The target is the fibronectin type-III domain of human von Willebrand factor A domain-containing protein 1.

Target sequence: RPQQLHATEITSSGFRLAWPPLLTADSGYYVLELVPSAQPGAARRQQLPGNATDWIWAGLDPDTDYDVALVPESNVRLLRPQILRVRTRPG

Starting antibody Fv, numbered sequentially along each chain: VH: QVQLVQSGAEVKKPGSSVKVSCKASGYTFTDYDISWVRQAPGQGLEYLGYIDLGTGETNYNDKFKGRVTITADKSTSTAYMELSSLRSEDTAVYYCARYAYVSDEDDEDVWGQGTMVTVSS VL: DVVMTQSPLSLPVTLGQPASISCRSSQSLPLSLVDNLLYWFQQRPGQSPRRLIYKFSNRDSGVPDRFSGSGSGTDFTLKISRVEAEDVGVYYCMQETVDGETFGQGTKLEIK

Folding the sequences together gives this model.
Amino acid sequence: RPQQLHATEITSSGFRLAWPPLLTADSGYYVLELVPSAQPGAARRQQLPGNATDWIWAGLDPDTDYDVALVPESNVRLLRPQILRVRTRPG
Amino acid sequence: QVQLVQSGAEVKKPGSSVKVSCKASGYTFTDYDISWVRQAPGQGLEYLGYIDLGTGETNYNDKFKGRVTITADKSTSTAYMELSSLRSEDTAVYYCARYAYVSDEDDEDVWGQGTMVTVSS
Amino acid sequence: DVVMTQSPLSLPVTLGQPASISCRSSQSLPLSLVDNLLYWFQQRPGQSPRRLIYKFSNRDSGVPDRFSGSGSGTDFTLKISRVEAEDVGVYYCMQETVDGETFGQGTKLEIK
Repeated sequence: RPQQLHATEITSSGFRLAWPPLLTADSGYYVLELVPSAQPGAARRQQLPGNATDWIWAGLDPDTDYDVALVPESNVRLLRPQILRVRTRPG
Repeated sequence: QVQLVQSGAEVKKPGSSVKVSCKASGYTFTDYDISWVRQAPGQGLEYLGYIDLGTGETNYNDKFKGRVTITADKSTSTAYMELSSLRSEDTAVYYCARYAYVSDEDDEDVWGQGTMVTVSS
Repeated sequence: DVVMTQSPLSLPVTLGQPASISCRSSQSLPLSLVDNLLYWFQQRPGQSPRRLIYKFSNRDSGVPDRFSGSGSGTDFTLKISRVEAEDVGVYYCMQETVDGETFGQGTKLEIK
């Protein structure tokens, strides 16, 4: 079973990101980022509590590649940022 | 003192495999990833892969097409990198490294001393 | 594939003078604004590499303040305000990318 950042529920306007429980609410937090892969644009960012294991990106353009990052911020455990490229479905 | 100590130099024939060890001490082994990087003589640094020691997950550089296997033994605080189907171009110094991702002024990256692997017929 | 290109590849510098090393990514890093995934490493002759800079501009513990990193988009720079003899070595930029860790080809700094 996947133990890393992955995308599910991919539609023409969004997708769900999921990851294993890497942190607790007391041990850190996550910063998520999303940008269109082909164009530098306004990055969308979301901070989540350390006990989060998923997030839904919505309001995206159809048939478009996006780069996403999950960046754990923890004082107790060093975790590598994870990066994924996800393509939305055609409209 | 935080240390990564690697196994000694190896001389291998083409087509064989090599397994380099990296023993960690001075910190909680499962708190950090271990990355493996190599350097051919006179050349730059090249990424092989890493292991997340908390989850056991690995990531590999696709250039090697499954020739690299990274494992760890938590009971001995030792990571291993195995490279199979060796070629002469795999001749290099192989490093293990633990990076500090926390912005603590006393926390720094640690590299092993390197392991020279020579592949010759 | 992302390629990291360093310039110059060889950098002779007079002791006490500044040095500047450029690193360019072949693709924009779309995830850089909060947590820039660019790092700088130093490798002194005969030694293992050592990280100097993480997240493009943050010095690691024990790194002298004469080292600084800057940049944006695809263009990043490592600067040494006053080169000292101990700074001789090869400097590498590296980015975390969808392809894993991607290193530049290195810049050899020498005292002339």

Every structure and effect on binding described here is a computed estimate, plausible perhaps, but never measured.

## Heavy-chain Asp33

The first candidate has glutamate in place of heavy-chain Asp33, in CDR-H1. The starting design serves as the reference and has no reliably modelled pose, so its contacts are unknown. For binding to the target, the swap is predicted to be neutral. The longer acid leaves the pose unsettled and is not kept.

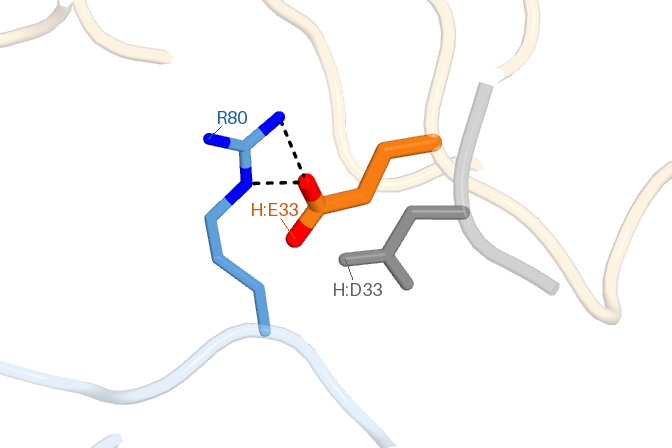
Glutamate (new, orange) replaces heavy-chain Asp33 (old, gray), shown with target Arg80 (blue). In every panel, a dashed line is a polar contact in that particular model; only those that persist from model to model count as bonds in the text.

## Light-chain Val98

Tyrosine takes the place of light-chain Val98, in CDR-L3. Once it is in the sequence, affinity is expected to be unchanged. An aromatic ring here does not by itself define a binding site, and the reference stands.

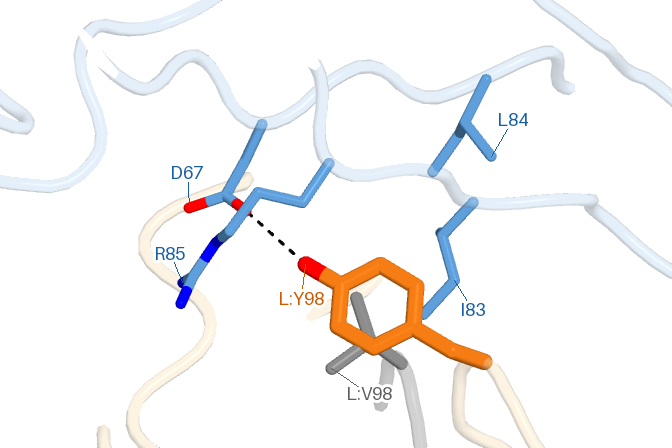
Tyrosine replaces light-chain Val98, shown with target Asp67, Ile83, Leu84 and Arg85.

## Heavy-chain Tyr32 and Tyr101

This candidate is built from the reference with phenylalanine in place of both heavy-chain Tyr32 (CDR-H1) and Tyr101 (CDR-H3). It is modelled as neither a stronger nor a weaker binder. Without a dependable pose, the role of the two lost hydroxyls cannot be read.

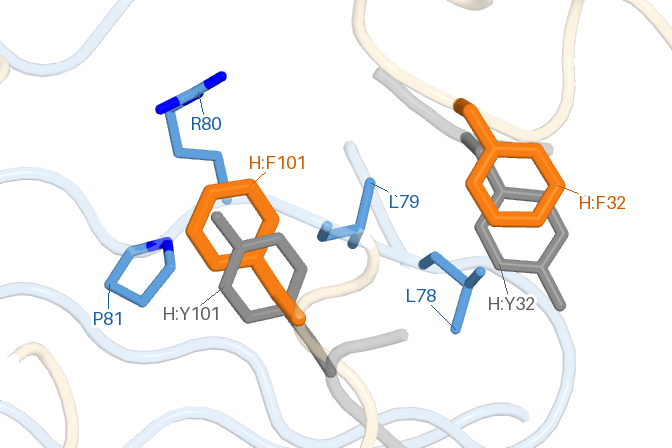
Phenylalanines replace heavy-chain Tyr32 and Tyr101, shown with target Leu78 through Pro81.

## Heavy-chain Asp33 and light-chain Pro30

Glutamate in place of heavy-chain Asp33 returns, now with arginine in place of light-chain Pro30, in CDR-L1. For binding, the pair is computed to be neutral.

This time contacts can be read. Heavy-chain Glu33 forms a salt bridge with target Arg80. Light-chain Arg30 lies against target Val35, Gln39 and Pro40 and hydrogen-bonds to the backbone of Ser37, Ala38 and Gln39. These plausible contacts do not explain the lack of gain, and neither swap is kept.

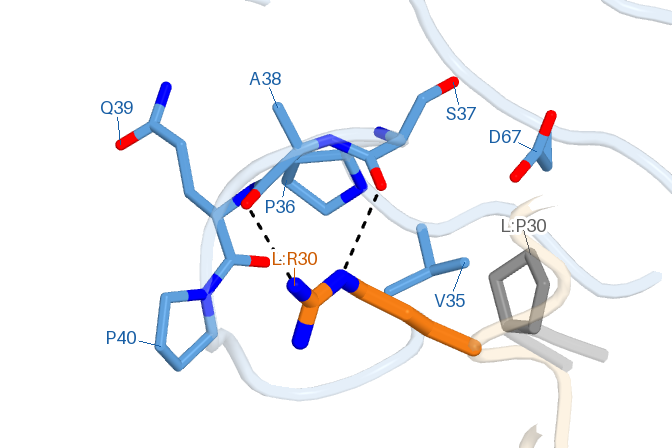
Arginine replaces light-chain Pro30, shown with target Val35 through Pro40 and Asp67.

## Light-chain Leu31 and Ser32

CDR-L1 receives phenylalanine in place of light-chain Leu31 and methionine in place of Ser32. With both in the sequence, predicted affinity is about the same. The added nonpolar bulk leaves the docking uncertain.

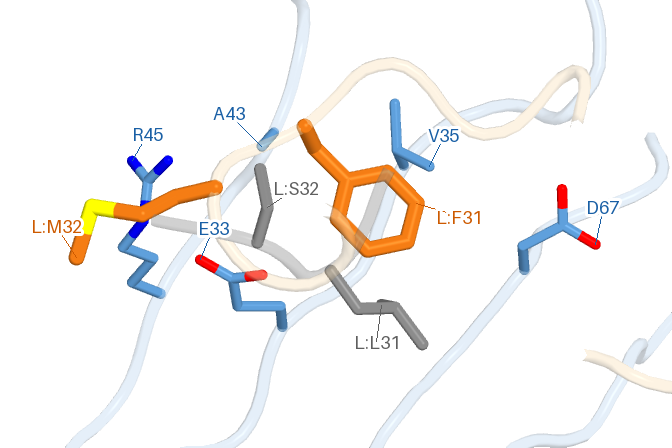
Phenylalanine and methionine are overlaid on light-chain Leu31 and Ser32, with target Glu33, Val35, Arg45 and Asp67.

## Heavy-chain Asp33 and Glu57

The reference is given serine in place of heavy-chain Asp33 and arginine in place of heavy-chain Glu57, in CDR-H2. The candidate is expected to bind neither more nor less strongly. Removing two acids and adding a base shifts the charge considerably, yet no clear pose emerges.

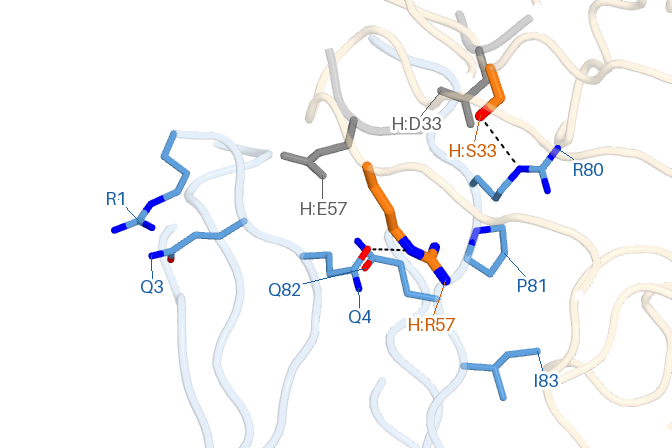
Serine and arginine replace heavy-chain Asp33 and Glu57, shown with target residues including Gln3, Gln4 and Arg80.

## Heavy-chain Asp52 and light-chain Val34

Asparagine stands in place of heavy-chain Asp52 (CDR-H2), and leucine in place of light-chain Val34 (CDR-L1). The predicted effect on binding is neutral. Both swaps are fairly conservative, and the antibody's placement remains in doubt.

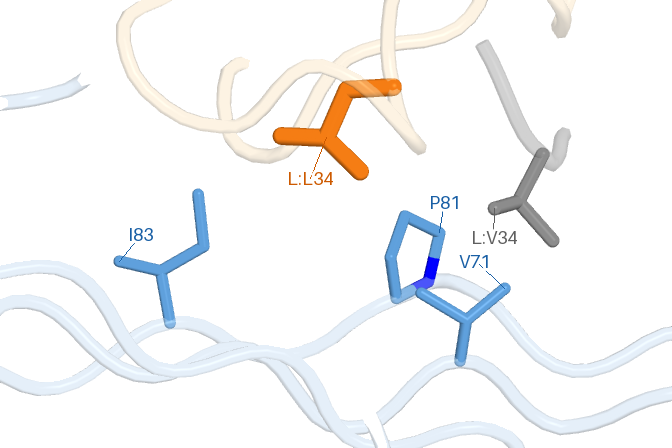
Leucine is overlaid on light-chain Val34, with target Val71, Pro81 and Ile83.

## Heavy-chain Val102 and light-chain Leu37

This candidate has isoleucine in place of heavy-chain Val102 (CDR-H3) and glutamate in place of light-chain Leu37 (CDR-L1). Once they are in, affinity is expected to be lower. A charge at a formerly nonpolar position may be costly, but there are no trustworthy contacts to support that inference.

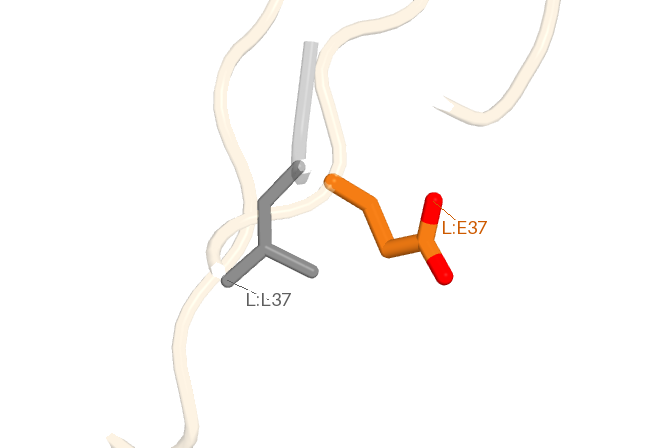
Glutamate is overlaid on light-chain Leu37, with no target residue close enough to draw.

## Heavy-chain Asp52 and light-chain Ser28

Lysine in place of heavy-chain Asp52 and phenylalanine in place of light-chain Ser28 (CDR-L1) are built into the reference. The candidate is the weaker binder in the prediction. Either the charge reversal or the new ring could be responsible, and the unresolved pose cannot say which.

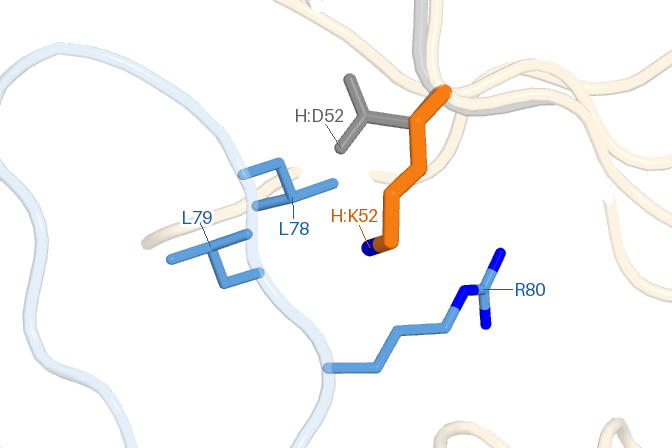
Lysine is overlaid on heavy-chain Asp52, with target Leu78, Leu79 and Arg80.

## Heavy-chain Asp33 and light-chain Leu31

Glutamate in place of heavy-chain Asp33 is now paired with methionine in place of light-chain Leu31. For modelled binding, the combination is neutral, and its pose is unreliable. Lengthening this acid has brought no gain alone or with either partner.

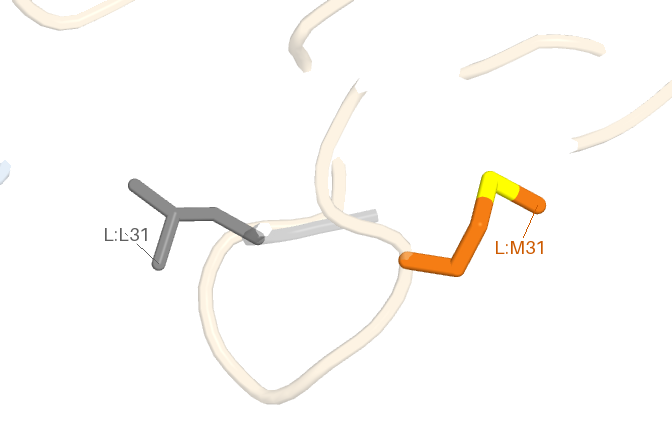
Methionine is overlaid on light-chain Leu31, with no target residue within drawing range.

## Tryptophan at heavy-chain position 107

Tryptophan takes the place of heavy-chain Asp107, within a run of acidic residues in CDR-H3. With this swap, computed affinity is essentially unchanged. The docking stays ambiguous, and the starting design is still the reference.

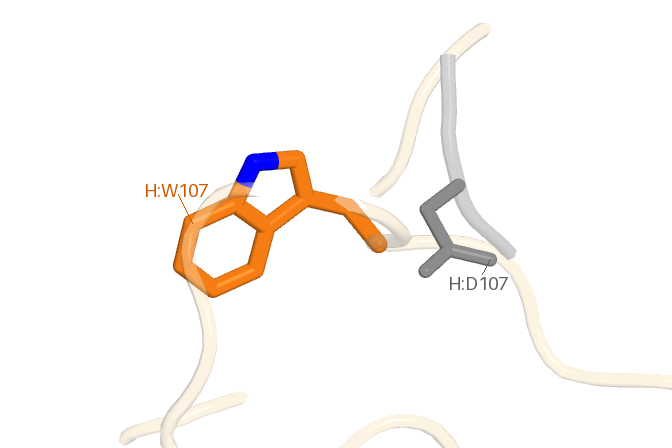
Tryptophan is overlaid on heavy-chain Asp107, with no target residue near enough to show.

## Isoleucine at heavy-chain position 107

The next candidate is built with isoleucine in place of the same heavy-chain Asp107. Toward the target it is predicted to be the stronger binder, and it becomes the reference.

The complex now has a readable pose, but Ile107 makes no consistent contact with the target, so the benefit is probably indirect. Losing the charge seems insufficient, since tryptophan removes it too. The smaller, branched isoleucine may favor a loop shape that lets other residues engage.

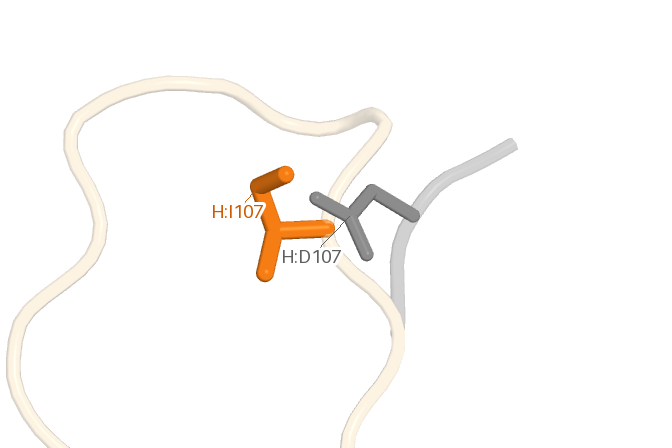
Isoleucine is overlaid on heavy-chain Asp107, with no target residue near enough to show.

## Light-chain Pro30 and Leu31

Alanine goes in place of light-chain Pro30 and arginine in place of Leu31. In the new reference, the proline rests on target Val35 and Pro40, while the leucine nestles among target Glu33, Val35, Asp67, Val68 and Ala69.

For binding, the pair is predicted to be detrimental, and the pose loses its definition. Alanine may loosen the loop, or arginine may suit this partly nonpolar patch poorly despite the nearby acids.

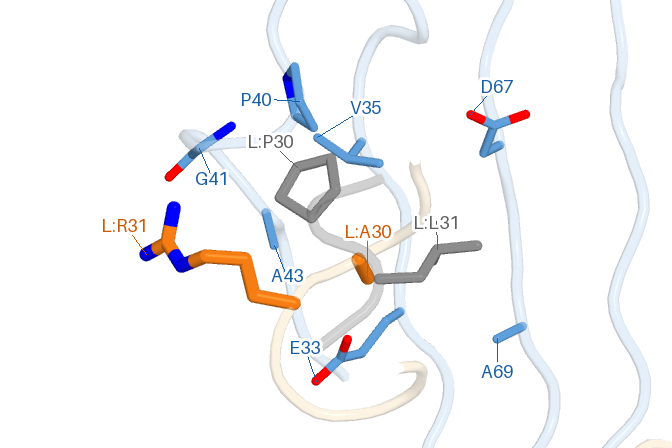
Alanine and arginine replace light-chain Pro30 and Leu31, shown with target Glu33, Val35, Pro40, Asp67 and Ala69.

## Light-chain Val34

Tyrosine takes the place of light-chain Val34, which sits against target Ile83. Once it is in the sequence, affinity is expected to fall. No dependable pose remains. The likely reason is size, since a phenol ring may not fit where valine meets the target's strand.

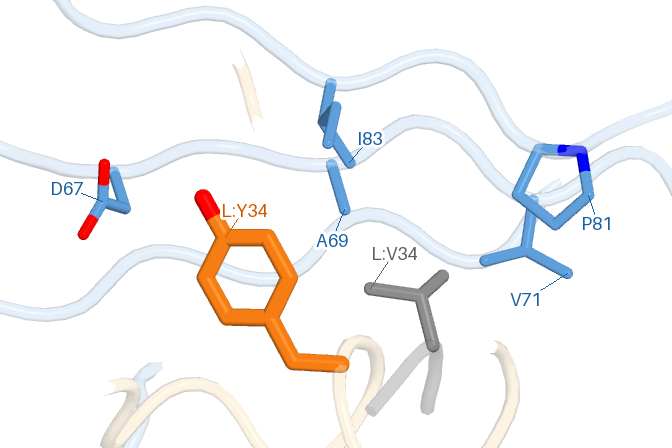
Tyrosine replaces light-chain Val34, shown with target Ala69, Val71, Pro81 and Ile83.

## Heavy-chain Asp33 and Ser35

The reference is rebuilt with tryptophan in place of both heavy-chain Asp33 and Ser35, in CDR-H1. These residues hold target Arg80, the aspartate by a salt bridge and the serine by a hydrogen bond.

The candidate is modelled as the weaker binder and cannot be placed with confidence. Tryptophan can stack against arginine, but here the two rings remove polar partners and probably crowd the site.

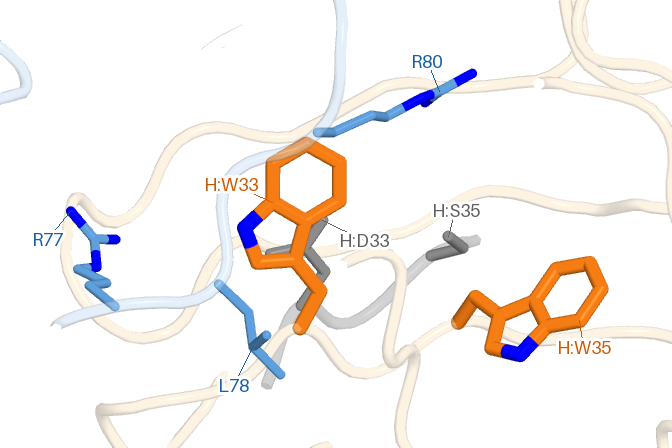
Tryptophans replace heavy-chain Asp33 and Ser35, shown with target Arg77, Leu78 and Arg80.

## Heavy-chain Tyr101 and light-chain Leu33

This candidate has valine in place of heavy-chain Tyr101 and phenylalanine in place of light-chain Leu33 (CDR-L1). The tyrosine lies along target Leu79, Arg80 and Pro81. The leucine touches target Val31, Glu33, Arg45 and Val71, and its backbone hydrogen-bonds to that glutamate.

The computed effect on binding is detrimental, and the pose becomes uncertain. Valine may cover too little of the target loop, or phenylalanine may fit the leucine's site badly, but the two effects cannot be separated.

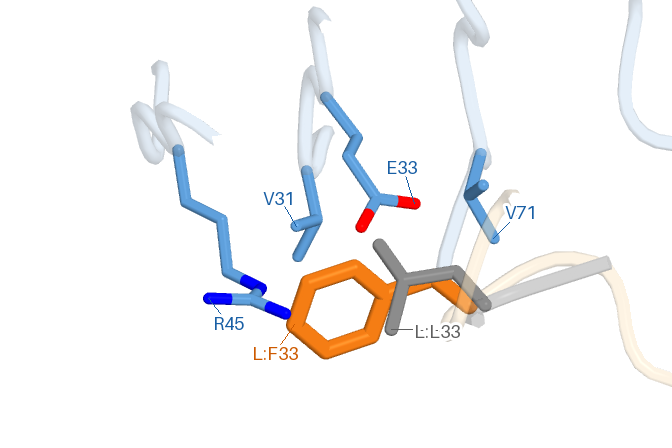
Phenylalanine replaces light-chain Leu33, shown with target Val31, Glu33, Arg45 and Val71.

## Light-chain Glu96 and Val98

CDR-L3 receives tyrosine in place of both light-chain Glu96 and Val98. The glutamate forms a salt bridge with target Arg80, and the valine touches target Ile83. Once both tyrosines are in the sequence, predicted affinity is far higher, and this candidate becomes the reference.

Light-chain Tyr96 lies against target Arg80, Pro81 and Ile83 and hydrogen-bonds to the Pro81 backbone. Light-chain Tyr98 spans target Ile83, Leu84 and Arg85, with a hydrogen bond to Arg85. Elsewhere, heavy-chain Tyr50 gains a hydrogen bond to target Gln4, and light-chain Pro30 reaches target Asp67.

Broad packing and new hydrogen bonds probably outweigh the lost salt bridge, especially as Arg80 has other partners. Tyr98 alone is neutral in the starting design, but that background differs, so the credit belongs to the pair.

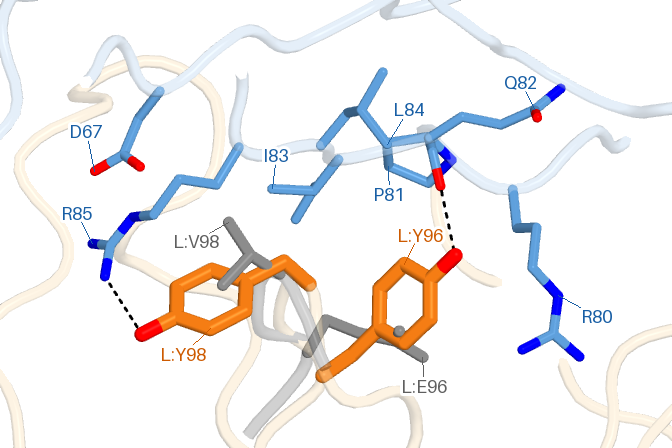
Tyrosines replace light-chain Glu96 and Val98, shown with target Asp67 and Arg80 through Arg85.

## Heavy-chain Glu57 and light-chain Thr97

Leucine in place of heavy-chain Glu57 and serine in place of light-chain Thr97 (CDR-L3) are built into the reference. The glutamate contacts target Gln3, Gln4 and Pro20 and hydrogen-bonds to the backbone of both glutamines. The threonine only grazes target Ile83. The candidate is predicted to be the stronger binder, and both swaps are kept.

Heavy-chain Leu57 rests on target Gln4 alone, while light-chain Ser97 still just brushes Ile83. Heavy-chain Thr55 now meets target Leu22, and heavy-chain Asn59 takes over from Tyr50 in hydrogen-bonding to Gln4. CDR-H2 may settle more favorably, though the contacts do not clearly explain the gain and neither swap is tested alone.

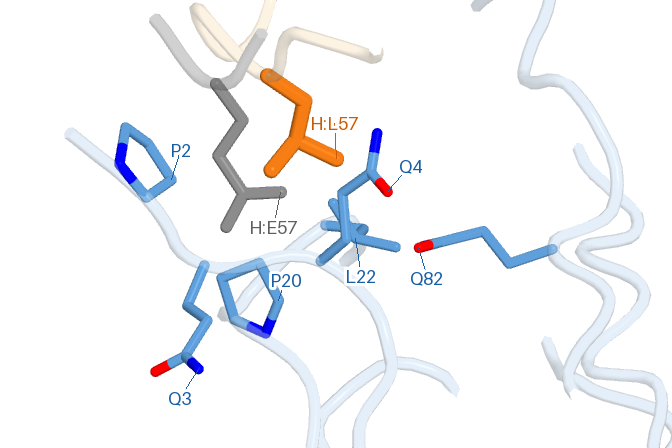
Leucine replaces heavy-chain Glu57, shown with target Gln3, Gln4, Pro20 and Leu22.

## What the target asks of a binder

The best design carries heavy-chain Leu57 and Ile107 with light-chain Tyr96, Ser97 and Tyr98. It is predicted to bind far better than the starting design, and its interface is modelled with moderate confidence.

Its sequence: VH: QVQLVQSGAEVKKPGSSVKVSCKASGYTFTDYDISWVRQAPGQGLEYLGYIDLGTGLTNYNDKFKGRVTITADKSTSTAYMELSSLRSEDTAVYYCARYAYVSDEDIEDVWGQGTMVTVSS VL: DVVMTQSPLSLPVTLGQPASISCRSSQSLPLSLVDNLLYWFQQRPGQSPRRLIYKFSNRDSGVPDRFSGSGSGTDFTLKISRVEAEDVGVYYCMQYSYDGETFGQGTKLEIK

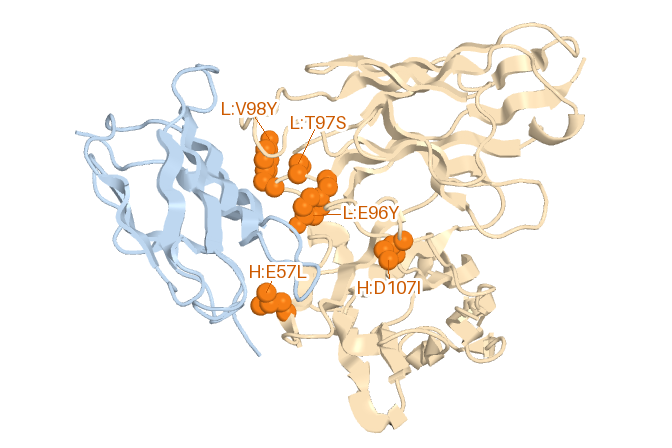
The whole final complex shows the target in pale blue, the antibody in pale orange and the changed side chains as orange spheres.

The predictions favor a binder that surrounds target Arg80 with polar partners and packing side chains. Heavy-chain Asp33 and light-chain Glu101 supply negative charge, the small heavy-chain Ser35 adds a hydrogen bond, and heavy-chain Tyr50, Tyr101 and Val102 form the walls. Nearby, heavy-chain Asp52 pairs with target Arg77.

Along target Pro81 to Arg85, they favor tyrosines at light-chain positions 96 and 98, which both pack and hydrogen-bond. The strand surface around target Val31, Val35, Ala69 and Val71 suits the nonpolar, nonaromatic light-chain Pro30, Leu31, Leu33 and Val34. Uncharged heavy-chain residues at positions 57 to 59 meet target Gln4, and isoleucine is favored at heavy-chain position 107 despite making no lasting contact.

The predictions argue against tyrosine at light-chain position 34. Less firmly, because these swaps come in pairs, they also discourage filling the Arg80 site with tryptophans, shrinking heavy-chain Tyr101, reversing the charge of heavy-chain Asp52, and putting charged or aromatic side chains in place of the contacting CDR-L1 leucines.